# Fitting a minibinder to a surface of strands and lysines

The surface our binder covers is a set of beta strands and their connecting loops, where aromatic side chains lie among lysines. It belongs to a Bacteroidota target annotated as a glycosyl-hydrolase 97 C-terminal oligomerisation domain-containing protein. All the structures here are computed, so every effect on binding is a prediction rather than a measurement.

Here is the target: MKKVPTTWDETLFVEGYPGDYVVLARRKGNNWYIAGINAEKKPKKLKLTLPMLGGKIPLLYNTNKANEPIMQVMYVNKKGKVFVTMQPESGFVIVL

And here is our starting point, a helical minibinder of 83 residues: NPNLSTPAARAFAARVFGLLRSILENHGPELMRFVDEHLSEEDADVILEAAALLGQGVPEDMSEAKVKRAGEILQEFLPVLNQ

Predicted structure:
């Protein structure tokens, strides 16, 4: 992710609660960046609806249970349903 | 792992997740089309949750019942690939 934008054309609140977790979706041109941060000391399983990702194959950057960075290809159904697990005090980014 | 408490349950889960991984690597778009066109919302969630757990390396957060259902769904999917 060497070229993450520093300005955005659109920012959407997806879900979350301050001090708990937050998920935002940001767009620059035709590219989307969905970022989540888990401030809690326990893992968080999320079921998200992200229509901008529907039928696409974005990249997920996340952290596994061993606290190691991972990257995986996501196959997203047309409805944009996405499951993501955030480890304690960690986060993820989905890049389209 | 409170959801997969026996060696047999873990071995079965490993087989289901191994099959899912292979399908996603080789037929990911076809599986997603099958999910959208043929599955109830509940069954779709089972497959999508399982797919997400593959990246975590261990399917600890999926109950034995959901793992069994995922396996059944994948068995329904495989013949569709041969059409």
């Amino acid at each position: 992710m060497k070229k993450v934008p520093t300005t955005w054309d659109e920012t959407l609140f997806v879900e979350g609660y301050p001090g708990d977790y937050v998920v935002l979706a940001r767009r620059k041109g035709n590219n989307w960046y969905i970022a989540g941060i888990n401030a809690e000391k326990k893992p968080k399983k999320l079921k998200l609806t992200l229509p901008m990702l529907g039928g696409k194959i974005p990249l997920l950057y996340n952290t596994n249970k061993a606290n190691e960075p991972i990257m995986q290809v996501m196959y997203v159904n047309k409805k944009g349903k996405v499951f993501v697990t955030m480890q304690p005090e960690s986060g993820f980014v989905i890049v389209l | 792992n409170p959801n997969l408490s026996t060696p047999a349950a873990r071995a079965f889960a490993a087989r289901v997740f191994g099959l899912l991984r292979s399908i996603l690597e080789n037929h990911g778009p076809e599986l997603m089309r099958f999910v959208d066109e043929h599955l109830s919302e509940e069954d779709a969630d089972v497959i999508l949750e399982a797919a997400a757990l593959l990246g975590q390396g261990v399917p600890e957060d999926m109950s034995e019942a959901k793992v069994k259902r995922a396996g059944e769904i994948l068995q329904e999917f495989l013949p569709v690939l041969n059409q």

The binder's second helix lies along the target loop around Y75 and N77, and its third helix crosses target F83. We build each mutant on the working design, the best one so far, and compare the two.

## The first helix and the interface core

We begin with G18A, which is predicted to bind better. Neither residue at this position in the first helix keeps contact with the target, so the benefit may come from alanine's greater preference for a helix. A18 joins the working design.

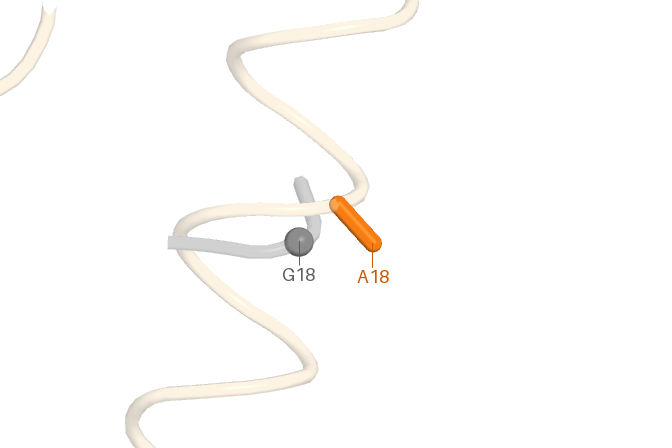
G18A, with the old side chain gray and the new one orange; target residues, blue in other close-ups, are too distant to draw. Each close-up shows one of several predicted models, with close polar atoms joined by dashes; some don't hold up in repeat predictions, and the text doesn't count them.

A52V, in the third helix, gives a predicted loss. Valine rests on target F83 as alanine does, and its backbone hydrogen-bonds to target Q72, but binder E60 loses its salt bridge to target K65. Perhaps the branched side chain nudges the helix out of place.

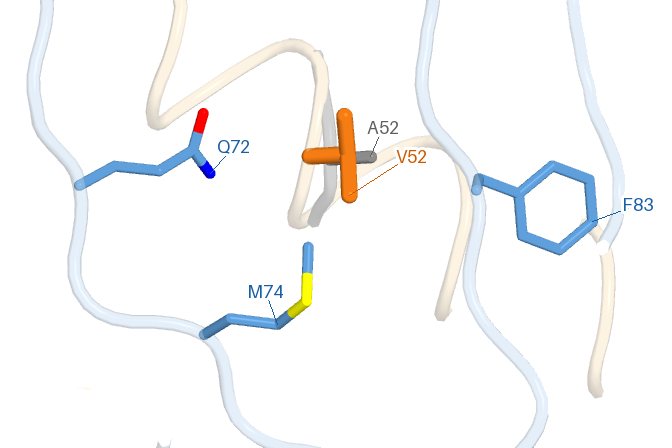
A52V with target Q72, M74 and F83.

In the second helix, M32W is expected to hurt badly. Methionine touches target Y75, V76 and N77; tryptophan gives up Y75, and binder D36 loses its hydrogen bond to N77. The rigid ring may be too bulky for this loop.

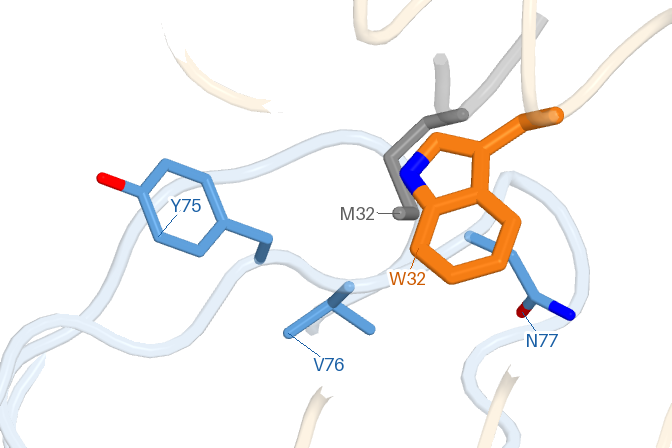
M32W beside target Y75, V76 and N77.

Pairing E41I with A52H brings a large predicted loss. Histidine adds hydrogen bonds to target T85 and the F83 backbone, but isoleucine cannot keep glutamate's salt bridge to target K81. The bridges from binder E49 and E60 disappear too, and we cannot separate the two changes' effects.

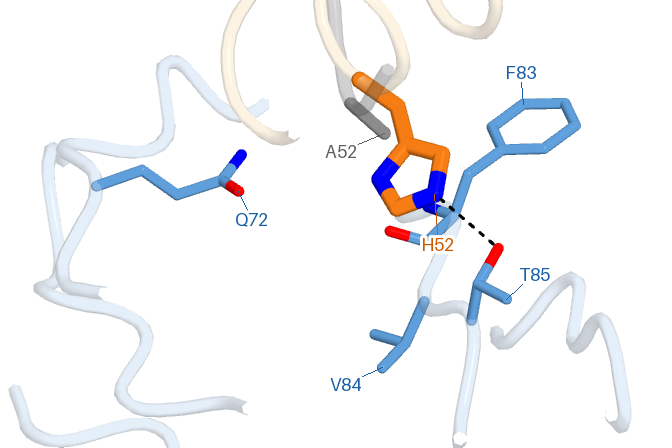
A52H among target Q72, F83, V84 and T85.

## Where the first two helices meet

N26K and G28P together are predicted to boost binding. Position 26 has no lasting target contact either way, while proline settles against target Y75, which glycine only grazes. Proline suits both aromatic faces and the beginnings of helices, a plausible explanation, though neither change is tested alone. Both enter the working design.

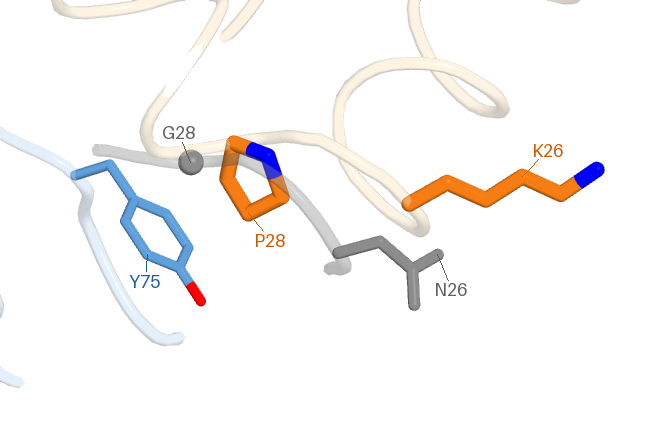
G28P and N26K, shown with target Y75.

## Around the target's F83

The mutant combining L48M and Q56M is predicted to bind far worse. In the working design, L48 nestles against target N77, K81 and F83, while Q56 hydrogen-bonds to the backbone of target F83 and T85. Methionine lacks glutamine's amide, but the mutant has no reliable placement, so the cause stays open.

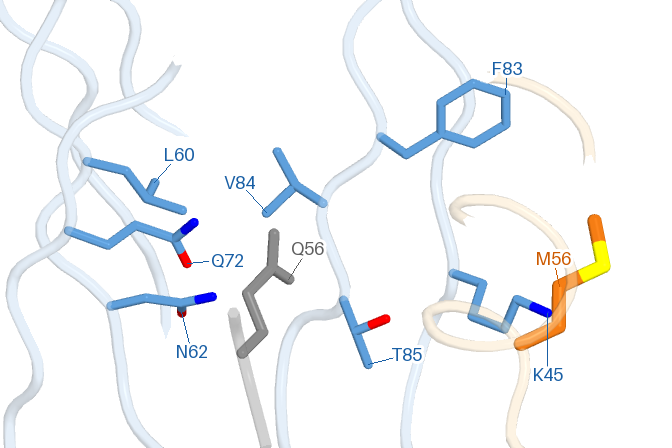
Q56M laid onto the earlier design's pose, with target residues including L60, F83 and T85.

E49M is predicted to diminish binding sharply. Methionine preserves glutamate's contact with target F83, but the salt bridge to target K45 goes and the binder shifts. Nonpolar contact alone seems insufficient here.

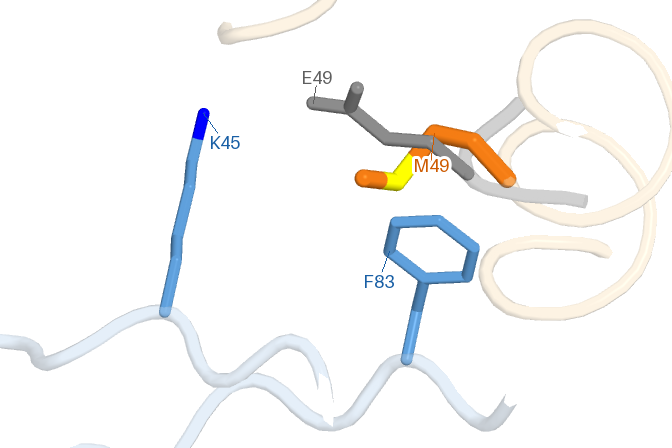
E49M with target K45 and F83.

## The target's edge from N77 to K81

S5K with E41D is expected to hurt. Position 5, in a binder loop, makes no stable contact before or after. E41 only brushes target K81, whereas D41 forms a salt bridge with target K79. Meanwhile, binder D36 and Q56 lose their hydrogen bonds to target N77 and F83.

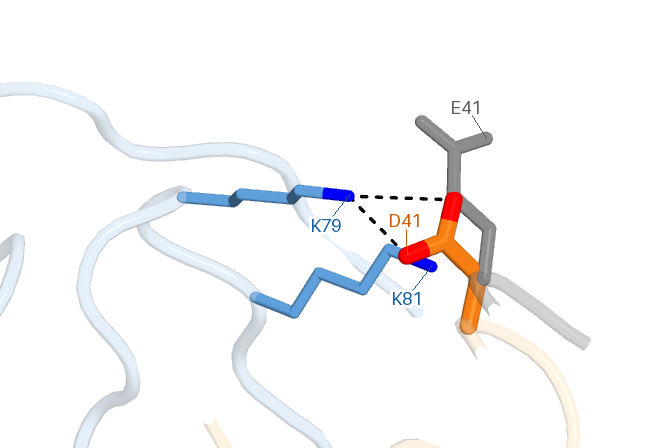
E41D from the double mutant, with target K79 and K81.

For D36E, in the second helix, the predicted loss is large. Aspartate hydrogen-bonds to target N77 and the backbone of K78; glutamate hardly meets either, and the binder moves. Since the charge is the same, side-chain length is probably what matters.

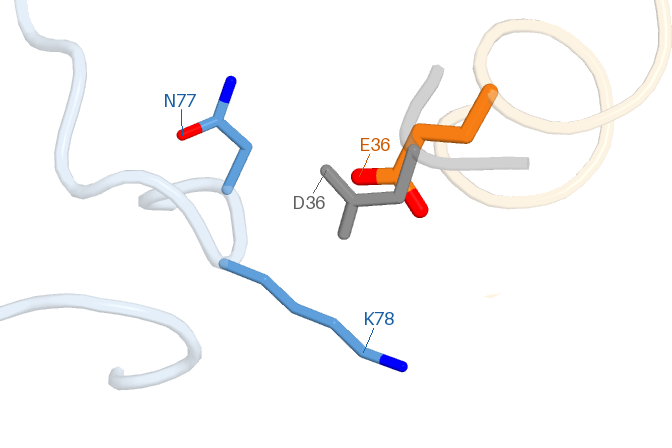
D36E beside target N77 and K78.

E41D alone is predicted to bind worse, so it needs no help from S5K to do so. Again the bridge to target K79 appears, and the same hydrogen bonds from binder D36 and Q56 vanish. A new salt bridge can apparently cost more than it returns.

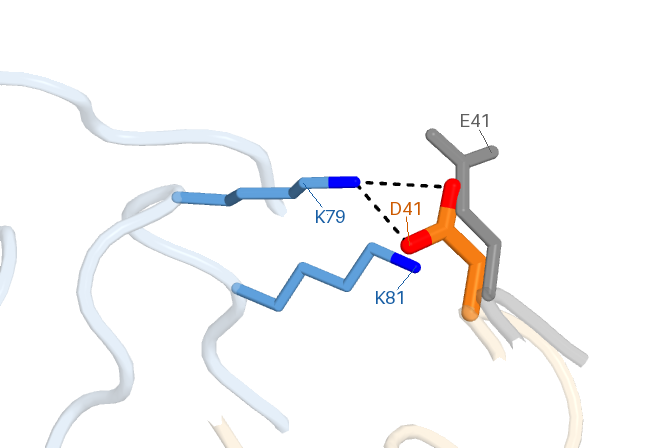
E41D alone, with target K79 and K81.

## Between the target's K45 and F83

E49Q produces a large predicted loss, with no dependable bound structure. Glutamine has nearly glutamate's shape but no charge, which points to the salt bridge with target K45 as the important feature.

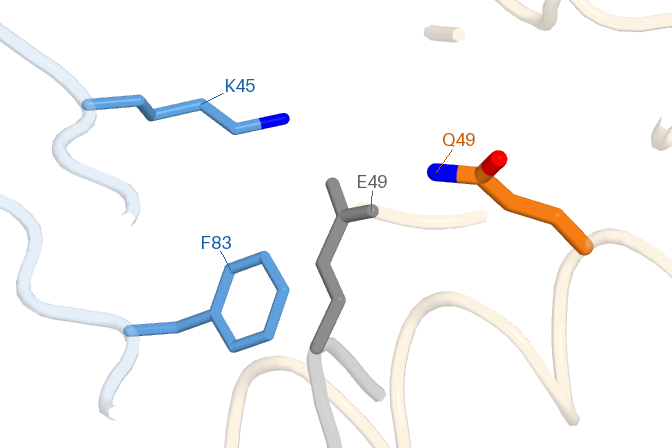
E49Q laid onto the earlier design's pose, near target K45 and F83.

One helical turn along, L53Y is predicted to diminish binding. Leucine skims target T85, while tyrosine hydrogen-bonds to target K45. The contacts do not explain this result.

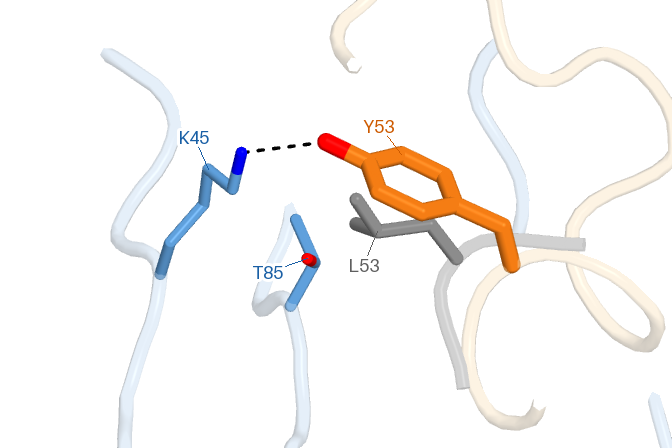
L53Y with target K45 and T85.

We revisit A52V, now alongside K26 and P28, and it is expected to hurt severely. Alanine fits against target F83, but with valine no convincing arrangement emerges. Both valine mutants suggest that a branched side chain fits poorly here.

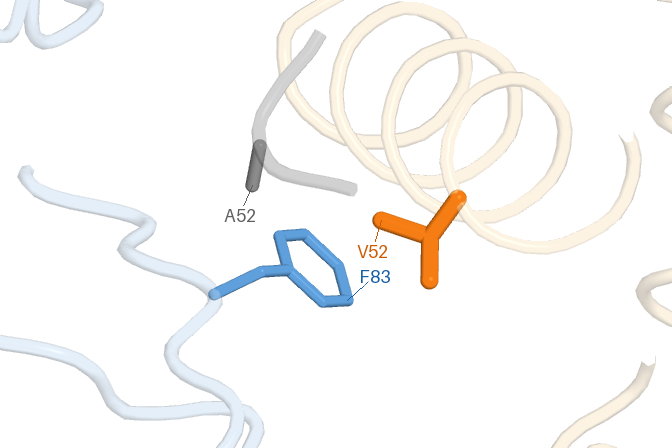
A52V laid onto the earlier design's pose, beside target F83.

## Across the second and third helices

M32V is predicted to bind much worse. Valine retains methionine's contact with target Y75 and adds N77, but binder L48 leaves N77, and binder Q56 trades target L60 and F83 for Q87. As with tryptophan, the effects spread, suggesting that slim, flexible methionine helps the binder sit properly.

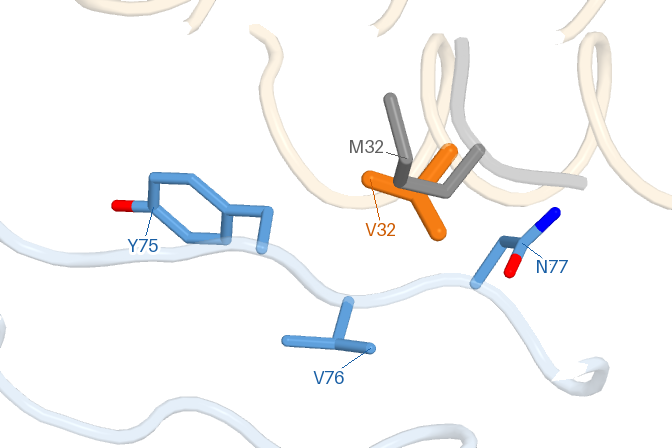
M32V beside target Y75, V76 and N77.

A52G plus Q56Y gives a predicted loss. Without alanine's methyl group, position 52 scarcely reaches target F83. Tyrosine lies against target N64 and I70, abandoning glutamine's hydrogen bonds to the target backbone. Either change could be responsible.

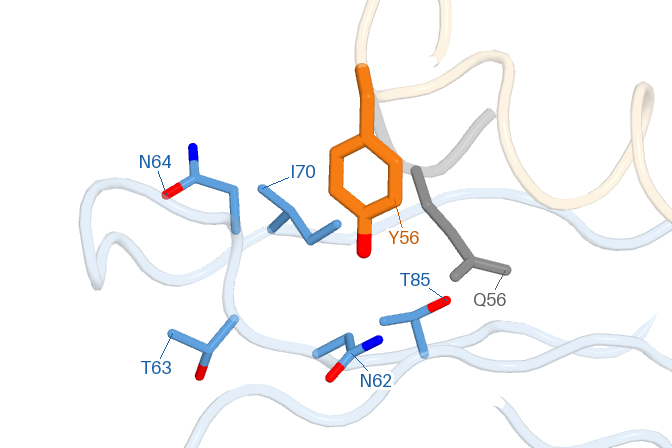
Q56Y, with the old binder laid onto the new pose, among target N62, T63, N64, I70 and T85.

Reversing two charges with E41K and E49R is predicted to diminish binding greatly. There is no trustworthy complex to inspect, but the original glutamates sit by target K81 and K45, so repulsion is a reasonable guess.

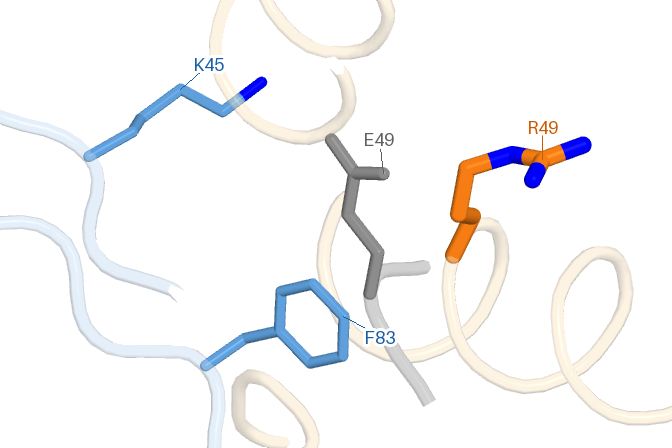
E49R from the pairing with E41K, laid onto the earlier design's pose near target K45 and F83.

Combining M32V with E49R brings a steep predicted loss, and the binder's position is again uncertain. M32V already fares poorly alone, so we cannot isolate arginine's share, although it cannot replace glutamate's bridge to target K45.

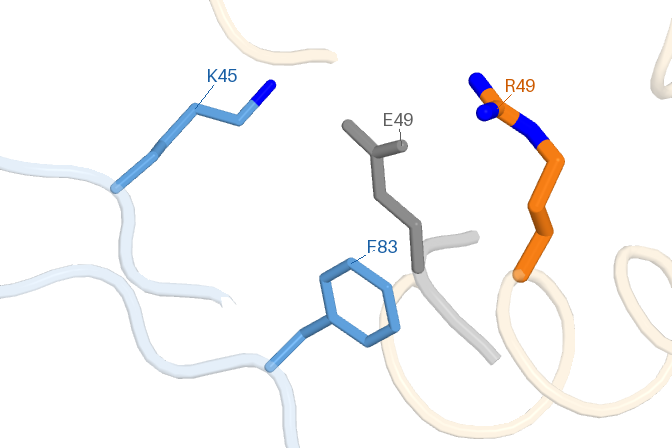
E49R from the pairing with M32V, laid onto the earlier design's pose near target K45 and F83.

D45A is expected to hurt greatly. Aspartate forms salt bridges with target K47 and K81 and leans on F83; alanine keeps only a glancing touch on F83. The binder shifts and its D36 lets go of target N77, suggesting that D45 helps position the whole interface.

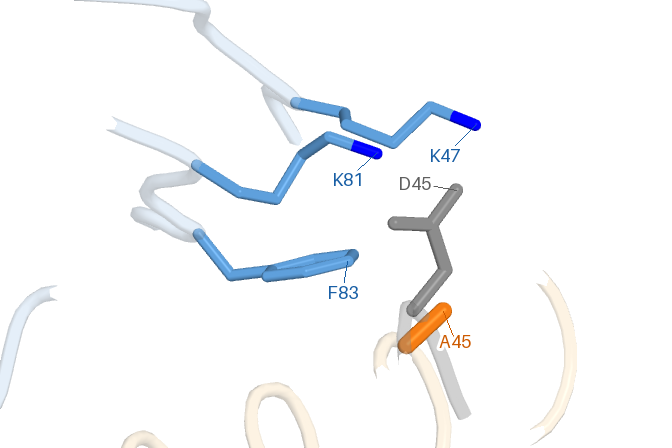
D45A with target K47, K81 and F83.

## The whole interface

The best design overall carries G18A, N26K and G28P, and is predicted to bind far better than the start.

Its sequence is: NPNLSTPAARAFAARVFALLRSILEKHPPELMRFVDEHLSEEDADVILEAAALLGQGVPEDMSEAKVKRAGEILQEFLPVLNQ

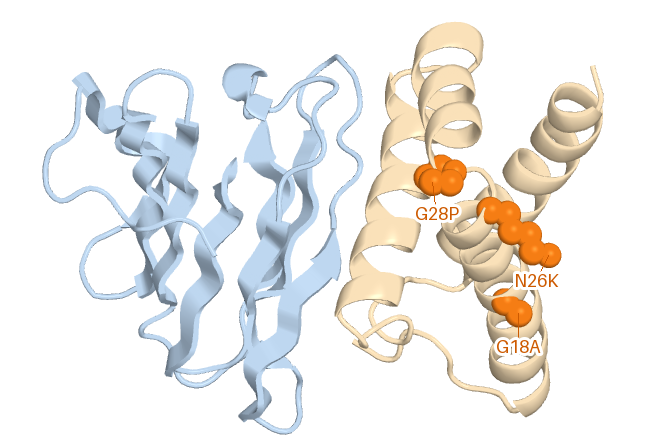
The final complex, with the target pale blue, the binder pale orange and side chains that differ from the start as orange spheres.

So what does this target want? The predictions favor acidic binder residues facing its lysines: D45 for target K47 and K81, and E49 for target K45. Binder E60 and D61 also pair with target K65, though neither is varied here. Around target F83, the favored design keeps a nonpolar L48, a small A52, and Q56, whose amide can bond to the target backbone.

Along the target loop from Y75 to K78, the predictions favor the binder's short, hydrogen-bonding D36 and flexible M32, with P28 against target Y75. Away from the interface they favor A18, and K26 comes along with the proline.

They argue against removing the binder's negative charge at 45 or 49, lengthening D36, shortening E41, putting tyrosine at 53, or placing bulky or branched residues at 32 and 52. The predicted gains come from leaving the central residues intact and making changes at the rim and in the supporting helix.